The target is a bacterial 7,8-dihydroneopterin aldolase, an enzyme of folate biosynthesis. The site is a mostly helical surface, bordered by a loop and a strand, with both hydrophobic and charged side chains. The binder is a nanobody, and both chains are numbered sequentially rather than by an antibody scheme. All structures and binding outcomes described here come from computation, and none has been measured.

Target sequence: MEDYIDIKNIEVSCIVGINPEEKIKKQPLIINLTLYVSFLNVSDTDNVEDTVDYSSIASDIKDFVSKSKFNLIEALAAKIAKNILTNEKIKKAKVEVIKPLASSTSENISVVVTRENF

Starting nanobody: EVQLLESGGGEVQPGGSLRLSCAASGFTIFVRMMHWYRQAPGKQREWVSTINVWGLINYAESVKGRFTISRDNAKNTLYLQMSSLRAEDTAVYYCARDDDNRPGGLVWGQGTLVTVKP

A model of the two together, with the target as the first chain:
């Protein structure tokens, strides 16, 4: 059993894709995170310093992604996961990046990447 | 070609300060996780500090509060400001970047020697 924090529906736009039109116009993305952290200290102390600041994580990701250019959403997802793990309190990060298909408002493609610190 | 060139090493008295520099070429440090490592005589190379792509910083416990990692994007240079130096800080210090071709691997600089005299 692993404790985790879900951060859902991080909305951001970025340059992503290999087609020429995709390289000049930002596309909307939705990012979902699952961050595996221990709640043992927090449940005993109720101390904000014993937990992860998930609002700052979401803000940092939005800022980074909005300035990014990627060919592949799986590369974007992997980069997000790796950089999240710089926070030593996070043992494992699952990152989902959802990109809407251009011809449909209901269809999308998603990539899920999981990375861990051991 | 990716290159990392460290400088700023030298001899210093206990309690003294040094600033190490790592000039990067062939890539932009702002878009990469960057690291400092060190290797004392007869010891394994050990992690010192990391700065990630959105500026989140982590330090080894042995240097926390005494060392500061930073970067100058205009000069494409990574820094390690070391203060309150101790004899056990004597080591060759290496700048490193994550290796795109080998997950978990690193691209290393040549190193710069720091000697803290007794």
């Amino acid at each position: 059993m692993e404790d985790y924090i879900d951060i859902k529906n991080i909305e951001v736009s970025c340059i992503v894709g290999i087609n020429p039109e995709e390289k000049i116009k930002k596309q909307p993305l939705i990012i979902n995170l699952t961050l595996y952290v221990s709640f043992l200290n927090v449940s005993d102390t109720d101390n904000v310093e014993d937990t992860v600041d998930y609002s700052s994580i979401a803000s940092d990701i939005k800022d980074f992604v909005s300035k990014s250019k990627f060919n592949l959403i799986e590369a974007l997802a992997a980069k997000i996961a790796k950089n999240i793990l710089t926070n030593e309190k996070i043992k494992k990060a699952k990152v989902e990046v959802i990109k809407p298909l251009a011809s449909s408002t209901s269809e999308n493609i998603s990539v899920v990447v999981t990375r861990e610190n051991f | 070609e990716v290159q990392l060139l460290e400088s700023g090493g030298g001899e210093v008295q206990p309690g003294g300060s040094l600033r190490l520099s790592c000039a990067a070429s062939g890539f932009t440090i702002f878009v990469r996780m960057m690291h400092w490592y060190r290797q004392a005589p007869g010891k394994q190379r050990e992690w010192v500090s990391t700065i990630n792509v959105w500026g989140l910083i982590n330090y080894a416990e042995s240097v926390k509060g005494r060392f500061t990692i930073s970067r100058d994007n205009a000069k494409n240079t990574l820094y390690l400001q070391m203060s309150s130096l101790r004899a056990e800080d004597t080591a060759v210090y290496y700048c490193a970047r994550d290796d795109d071709n080998r997950p978990g691997g690193l691209v290393w600089g040549q190193g710069t020697l720091v000697t803290v005299k007794p």

The starting nanobody is the first template. Each design is made from and compared with the current template, and its substitutions are carried forward only if it ranks higher.

The first design, M33Q/N52L/D98Y, ranks far worse than the template. In the template, binder Met33 lies against target Lys82 and Asn83, binder Asn52 hydrogen-bonds to the backbone of that asparagine, and binder Asp98 forms a salt bridge with the lysine. The variant cannot be placed reliably. Losing the polar pairings is a plausible cause, but the three effects cannot be separated.

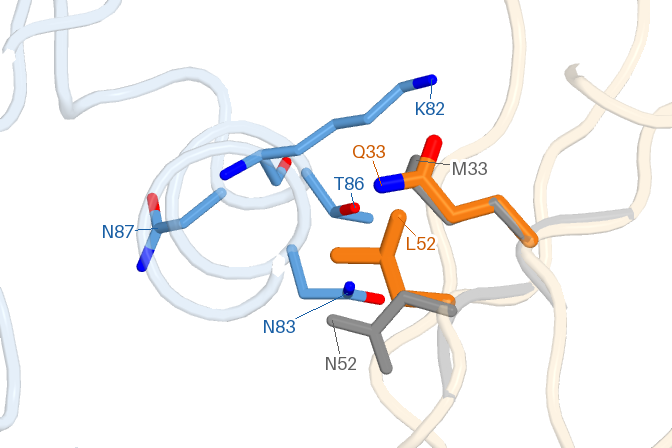
N52L and M33Q are overlaid on the template pose near target Lys82, Asn83 and Thr86, with old side chains gray, new ones orange and target residues blue. Here and below, any dashes link polar atoms that lie close in one sampled model; the discussion ignores those that don't recur across predictions.

N58R/N101D ranks better and becomes the template. Binder Asn58 has only a hydrogen bond to the backbone of target Thr86. The longer arginine rests against target Thr86 and Glu88, forms a salt bridge with the glutamate, and hydrogen-bonds to target Asn117 and the Leu85 backbone. Binder position 101 makes no persistent contact before or after, so the arginine is the likelier contributor, although it is not tested alone here.

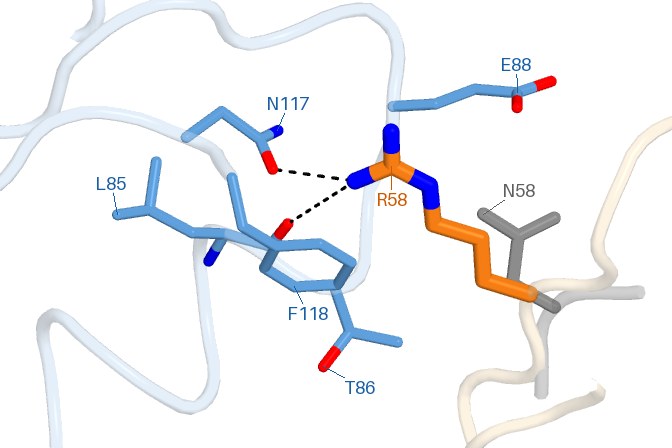
N58R is shown with target Leu85, Thr86, Glu88 and Asn117.

W54N/I57H is predicted to bind much worse, and its position on the target is uncertain. Binder Trp54 normally covers a largely hydrophobic patch formed by target Asp60, Ile61, Phe64, Asn83 and Ile84, whereas binder Ile57 only grazes target Thr86. A small polar asparagine probably leaves the patch uncovered, though the histidine may add to the loss.

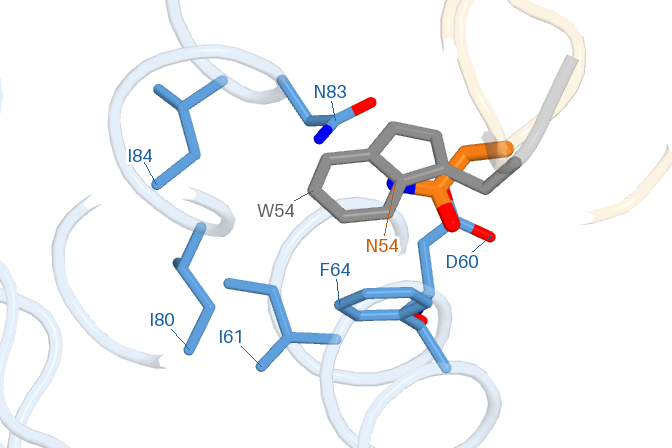
W54N is overlaid on the template pose among target Ile61, Phe64 and Ile84.

With L56I/I57T the ranking is essentially unchanged, and the template stays. Binder Ile56 meets target Thr86 and Asn87 as the leucine does, and binder Thr57 is as marginal to the interface as the isoleucine it replaces. Binder Trp54 gains a hydrogen bond to the backbone of target Asp60, without evident benefit.

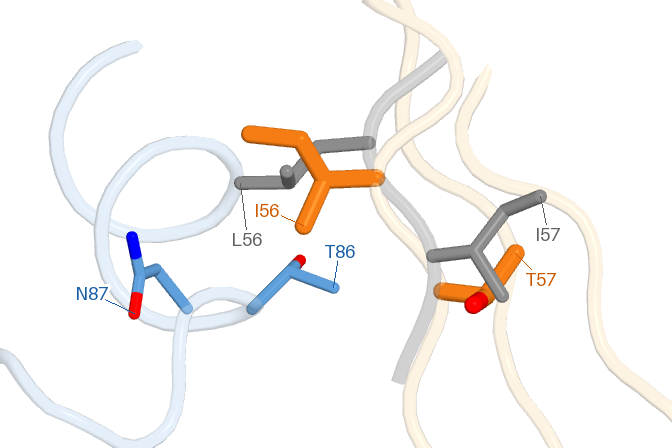
L56I and I57T appear beside target Thr86 and Asn87.

R58H alone scores far below the template and yields no dependable binding mode. Histidine is shorter than arginine and mostly neutral, so it is unlikely to keep the salt bridge to target Glu88 or the hydrogen bonds to target Leu85 and Asn117.

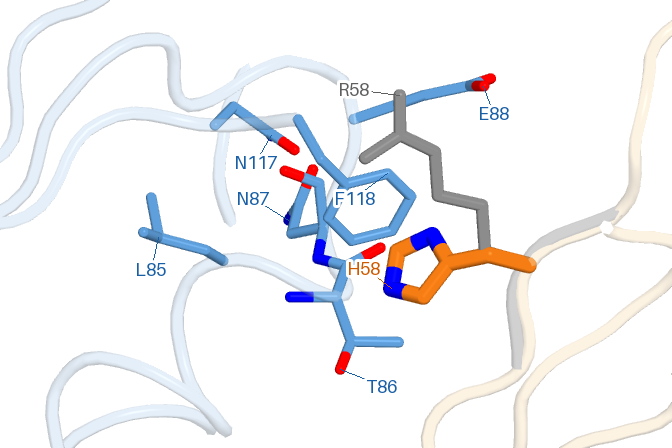
R58H is superimposed on the template pose near target Leu85, Glu88 and Asn117.

The conservative substitution W54F also ranks far lower. The contacts of binder Trp54 around target Ile61, Phe64 and Ile84 give way to an unresolved arrangement. An aromatic ring alone appears insufficient, which suggests that the size or shape of the indole, or its NH group, matters.

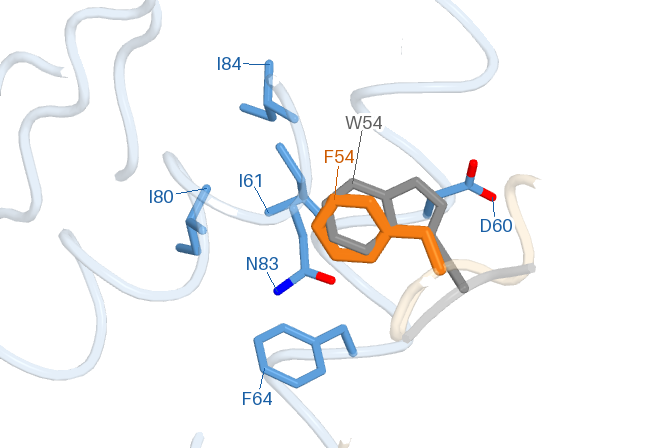
W54F is shown among target Asp60, Ile61, Phe64 and Ile84.

With D98P the modelled interface deteriorates sharply, and no reliable complex emerges. In the template, binder Asp98 both touches target Lys82 and pairs with its charge. Proline removes the carboxylate and restricts the backbone of CDR3, and either effect could account for the result.

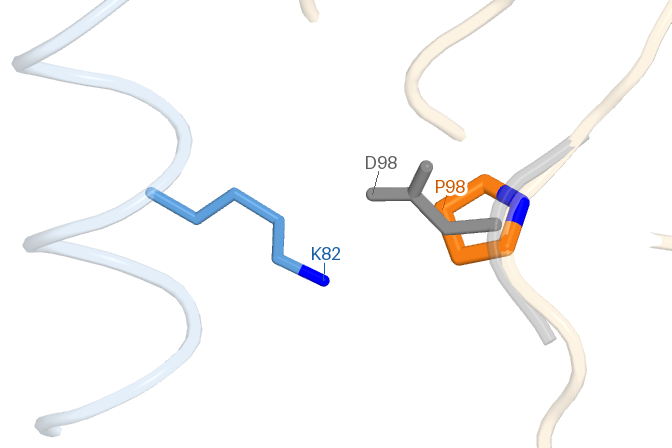
D98P is overlaid on the template pose next to target Lys82.

R32F is predicted to bind better and is carried forward. Binder Arg32 holds a positive charge close to target Lys79, whereas the neutral phenylalanine just brushes that lysine. The backbone of binder Val31 regains a hydrogen bond to target Lys79 that is present in the starting nanobody, while binder Arg58 loses its bond to target Asn117. Because the ring makes so little contact, the gain probably reflects relief of repulsion.

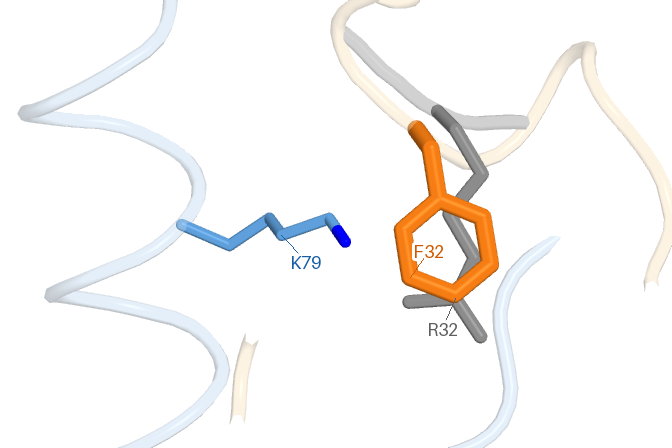
R32F is shown beside target Lys79.

R58F ranks far below this new template. Binder Phe58 still touches target Thr86 but loses both the packing and the salt bridge with target Glu88. Elsewhere, binder Asn52 and Leu56 leave target Thr86, and the leucine also leaves target Asn87. New contacts from binder Phe30 to target Phe64 and Lys67, and from binder Met33 to target Thr86, do not compensate. The arginine seems to hold CDR2 against the target loop in a way that bulk alone cannot.

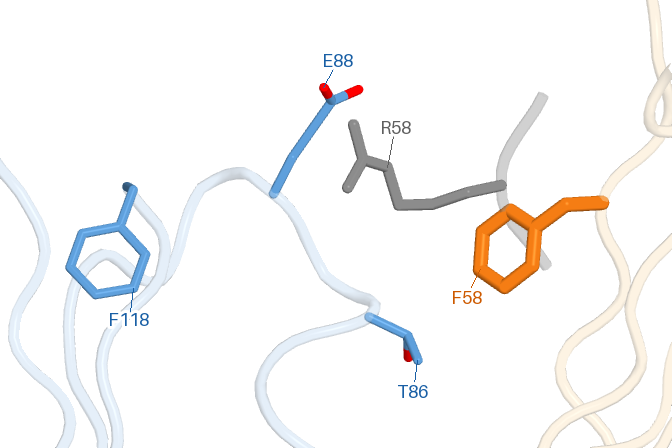
R58F is shown with target Thr86, Glu88 and Phe118.

M33R/N52S/W54F ranks much worse, with no trustworthy placement. It alters binder Met33, Asn52 and Trp54, all of which contact target Asn83 in the template. An arginine in place of the methionine may also be repelled by target Lys82. However, W54F is very damaging alone, so the cost of the other two substitutions is unknown.

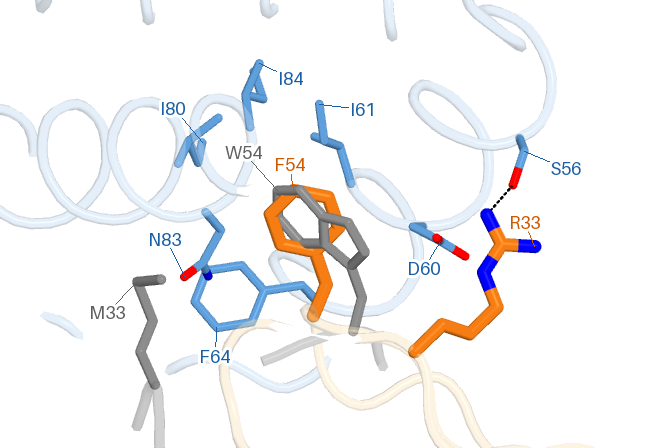
W54F and M33R appear with target Asp60, Phe64, Asn83 and Ile84.

N52S/R58K likewise scores far below the template, and its binding geometry is undetermined. Serine may be too short to keep the hydrogen bond from binder Asn52 to the backbone of target Asn83. Lysine retains a charge that could pair with target Glu88, but lacks the flat, multiply hydrogen-bonding guanidinium of arginine. Either substitution may be responsible.

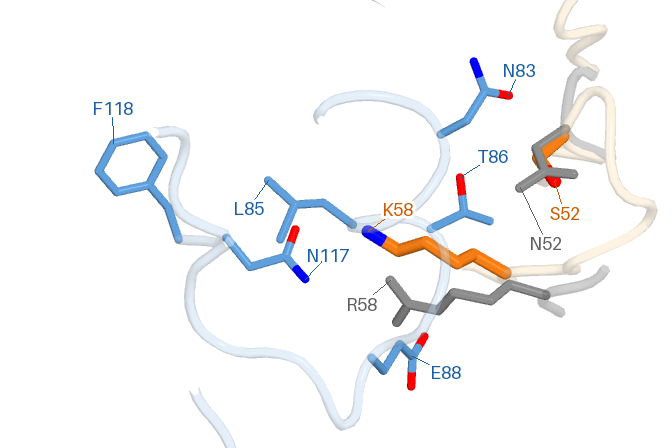
R58K and N52S are shown near target Asn83, Thr86 and Glu88.

N52S/W54F is predicted to bind far worse, although here the complex can be modelled. Binder Ser52 stays against target Asn83 and Thr86 but loses the backbone hydrogen bond. Binder Phe54 touches the same residues as the tryptophan, plus target Ile80, and binder Leu56 shifts from target Asn87 to Ile84. The missing bond may contribute, but the contacts do not explain why phenylalanine is such a poor substitute.

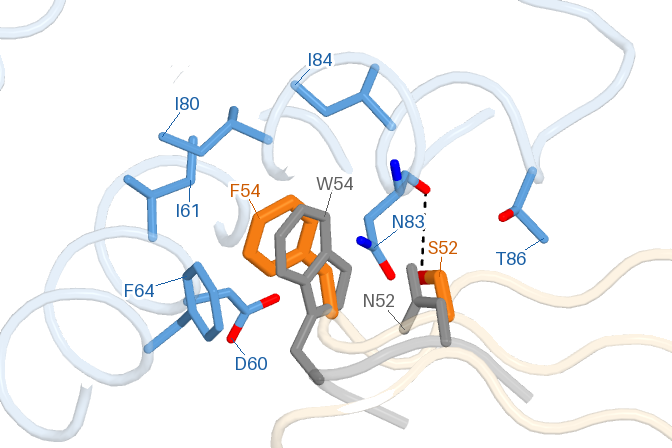
W54F and N52S are shown with target Phe64, Ile80, Asn83 and Thr86.

For N52D/R58Y the modelled interface deteriorates severely, leaving no well-defined complex. Unlike binder Asn52, a charged aspartate cannot donate a side-chain hydrogen bond to the backbone of target Asn83, and tyrosine cannot replace the salt bridge from binder Arg58 to target Glu88. Both losses plausibly count.

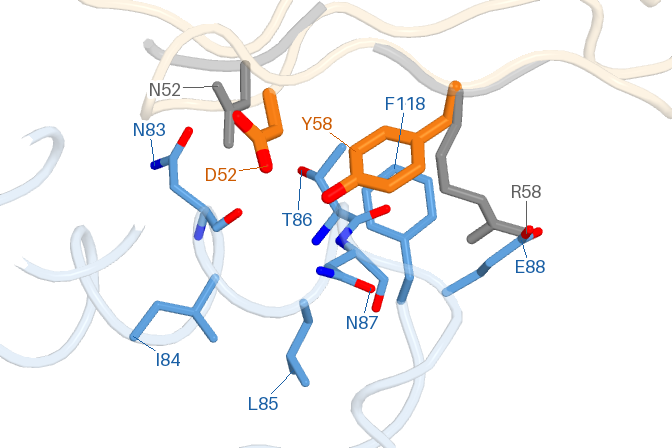
R58Y and N52D are overlaid on the template pose near target Asn83, Thr86 and Glu88.

V31A/T50V/D99A ranks higher, and all three substitutions enter the template. Their own contacts hardly change: binder Ala31 keeps the backbone hydrogen bond to target Lys79, binder Val50 skims target Thr86 as the threonine does, and binder position 99 still has no stable partner. The gains lie further along CDR3, where binder Asp100 now lies against target Lys79 and binder Asp101 forms salt bridges with target Lys82 and Arg115. Binder Arg58 loses its packing on target Thr86. The substitutions may let CDR3 settle with its acids facing these basic residues, but none can be credited individually.

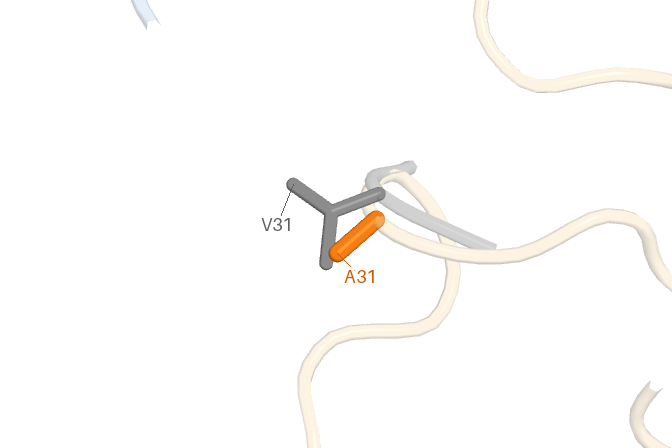
V31A is shown with no target residue near enough to be drawn.

W54Y/R58L/D98E ranks far lower and cannot be positioned with confidence. Tyrosine offers a smaller, hydroxyl-bearing ring to the patch under binder Trp54. Leucine cannot reproduce the hydrogen bond from binder Arg58 to the backbone of target Leu85, and glutamate lengthens the acid that pairs with target Lys82. Their shares in the loss are unresolved.

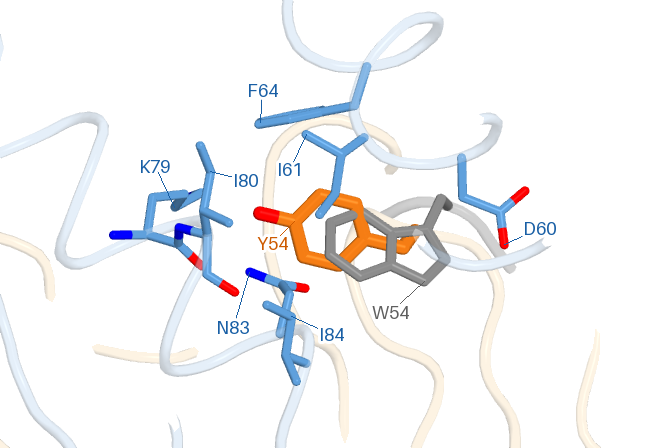
W54Y is superimposed on the template pose among target Ile61, Phe64 and Ile84.

W54N by itself is predicted to bind much worse, again without a settled binding mode. The substitution is therefore damaging even without I57H, consistent with a small amide failing to cover target Ile61, Phe64 and Ile84 as the indole does.

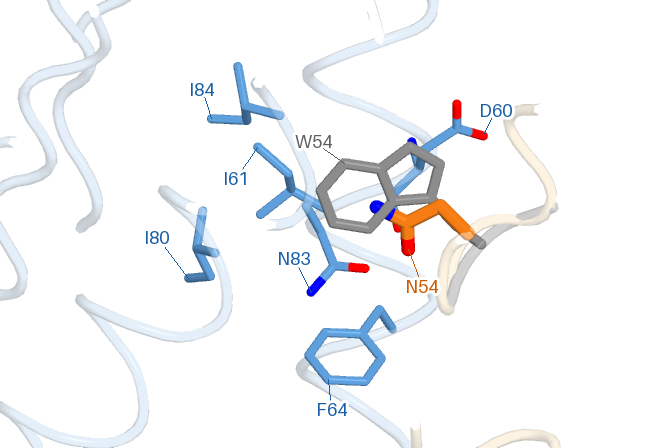
W54N is overlaid on the template pose beside target Asp60, Ile61, Phe64 and Ile84.

The best design of the series carries V31A/R32F/T50V/N58R/D99A/N101D. It ranks far above the starting nanobody, and its interface is predicted with confidence.

Final nanobody: EVQLLESGGGEVQPGGSLRLSCAASGFTIFAFMMHWYRQAPGKQREWVSVINVWGLIRYAESVKGRFTISRDNAKNTLYLQMSSLRAEDTAVYYCARDADDRPGGLVWGQGTLVTVKP

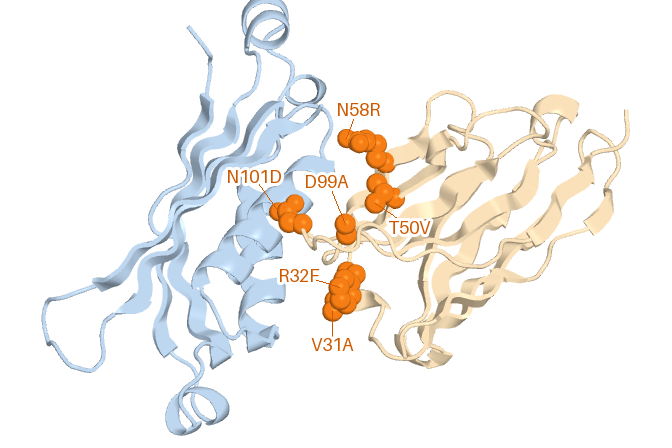
The final complex is shown with the target pale blue, the binder pale orange and the side chains that differ from the start as orange spheres.

Against this target, the predictions favor an interface built around CDR2. Binder position 54 calls for tryptophan over the patch around target Ile61, Phe64 and Ile84. Position 58 calls for arginine, which in the final model lies against target Glu88 and hydrogen-bonds to the target Leu85 backbone, while binder framework residue Lys64 supplies the salt bridge to that glutamate. Binder Met33, Asn52 and Val53 surround target Asn83, and binder Leu56 covers target Thr86 and Asn87. Keeping these is prudent, although positions 33 and 52 are varied only in combination, position 53 is untested, and L56I/I57T is tolerated.

The predictions also favor acidic CDR3 residues opposite the basic part of the site: binder Asp98 with target Lys82, binder Asp100 with target Lys79, and binder Asp101 with target Lys82 and Arg115. In CDR1 they favor a neutral side chain at position 32, beside the backbone hydrogen bond from position 31 to target Lys79. They disfavor a positive charge near that lysine, smaller side chains at binder position 54, uncharged replacements for the arginine at 58, and proline at 98.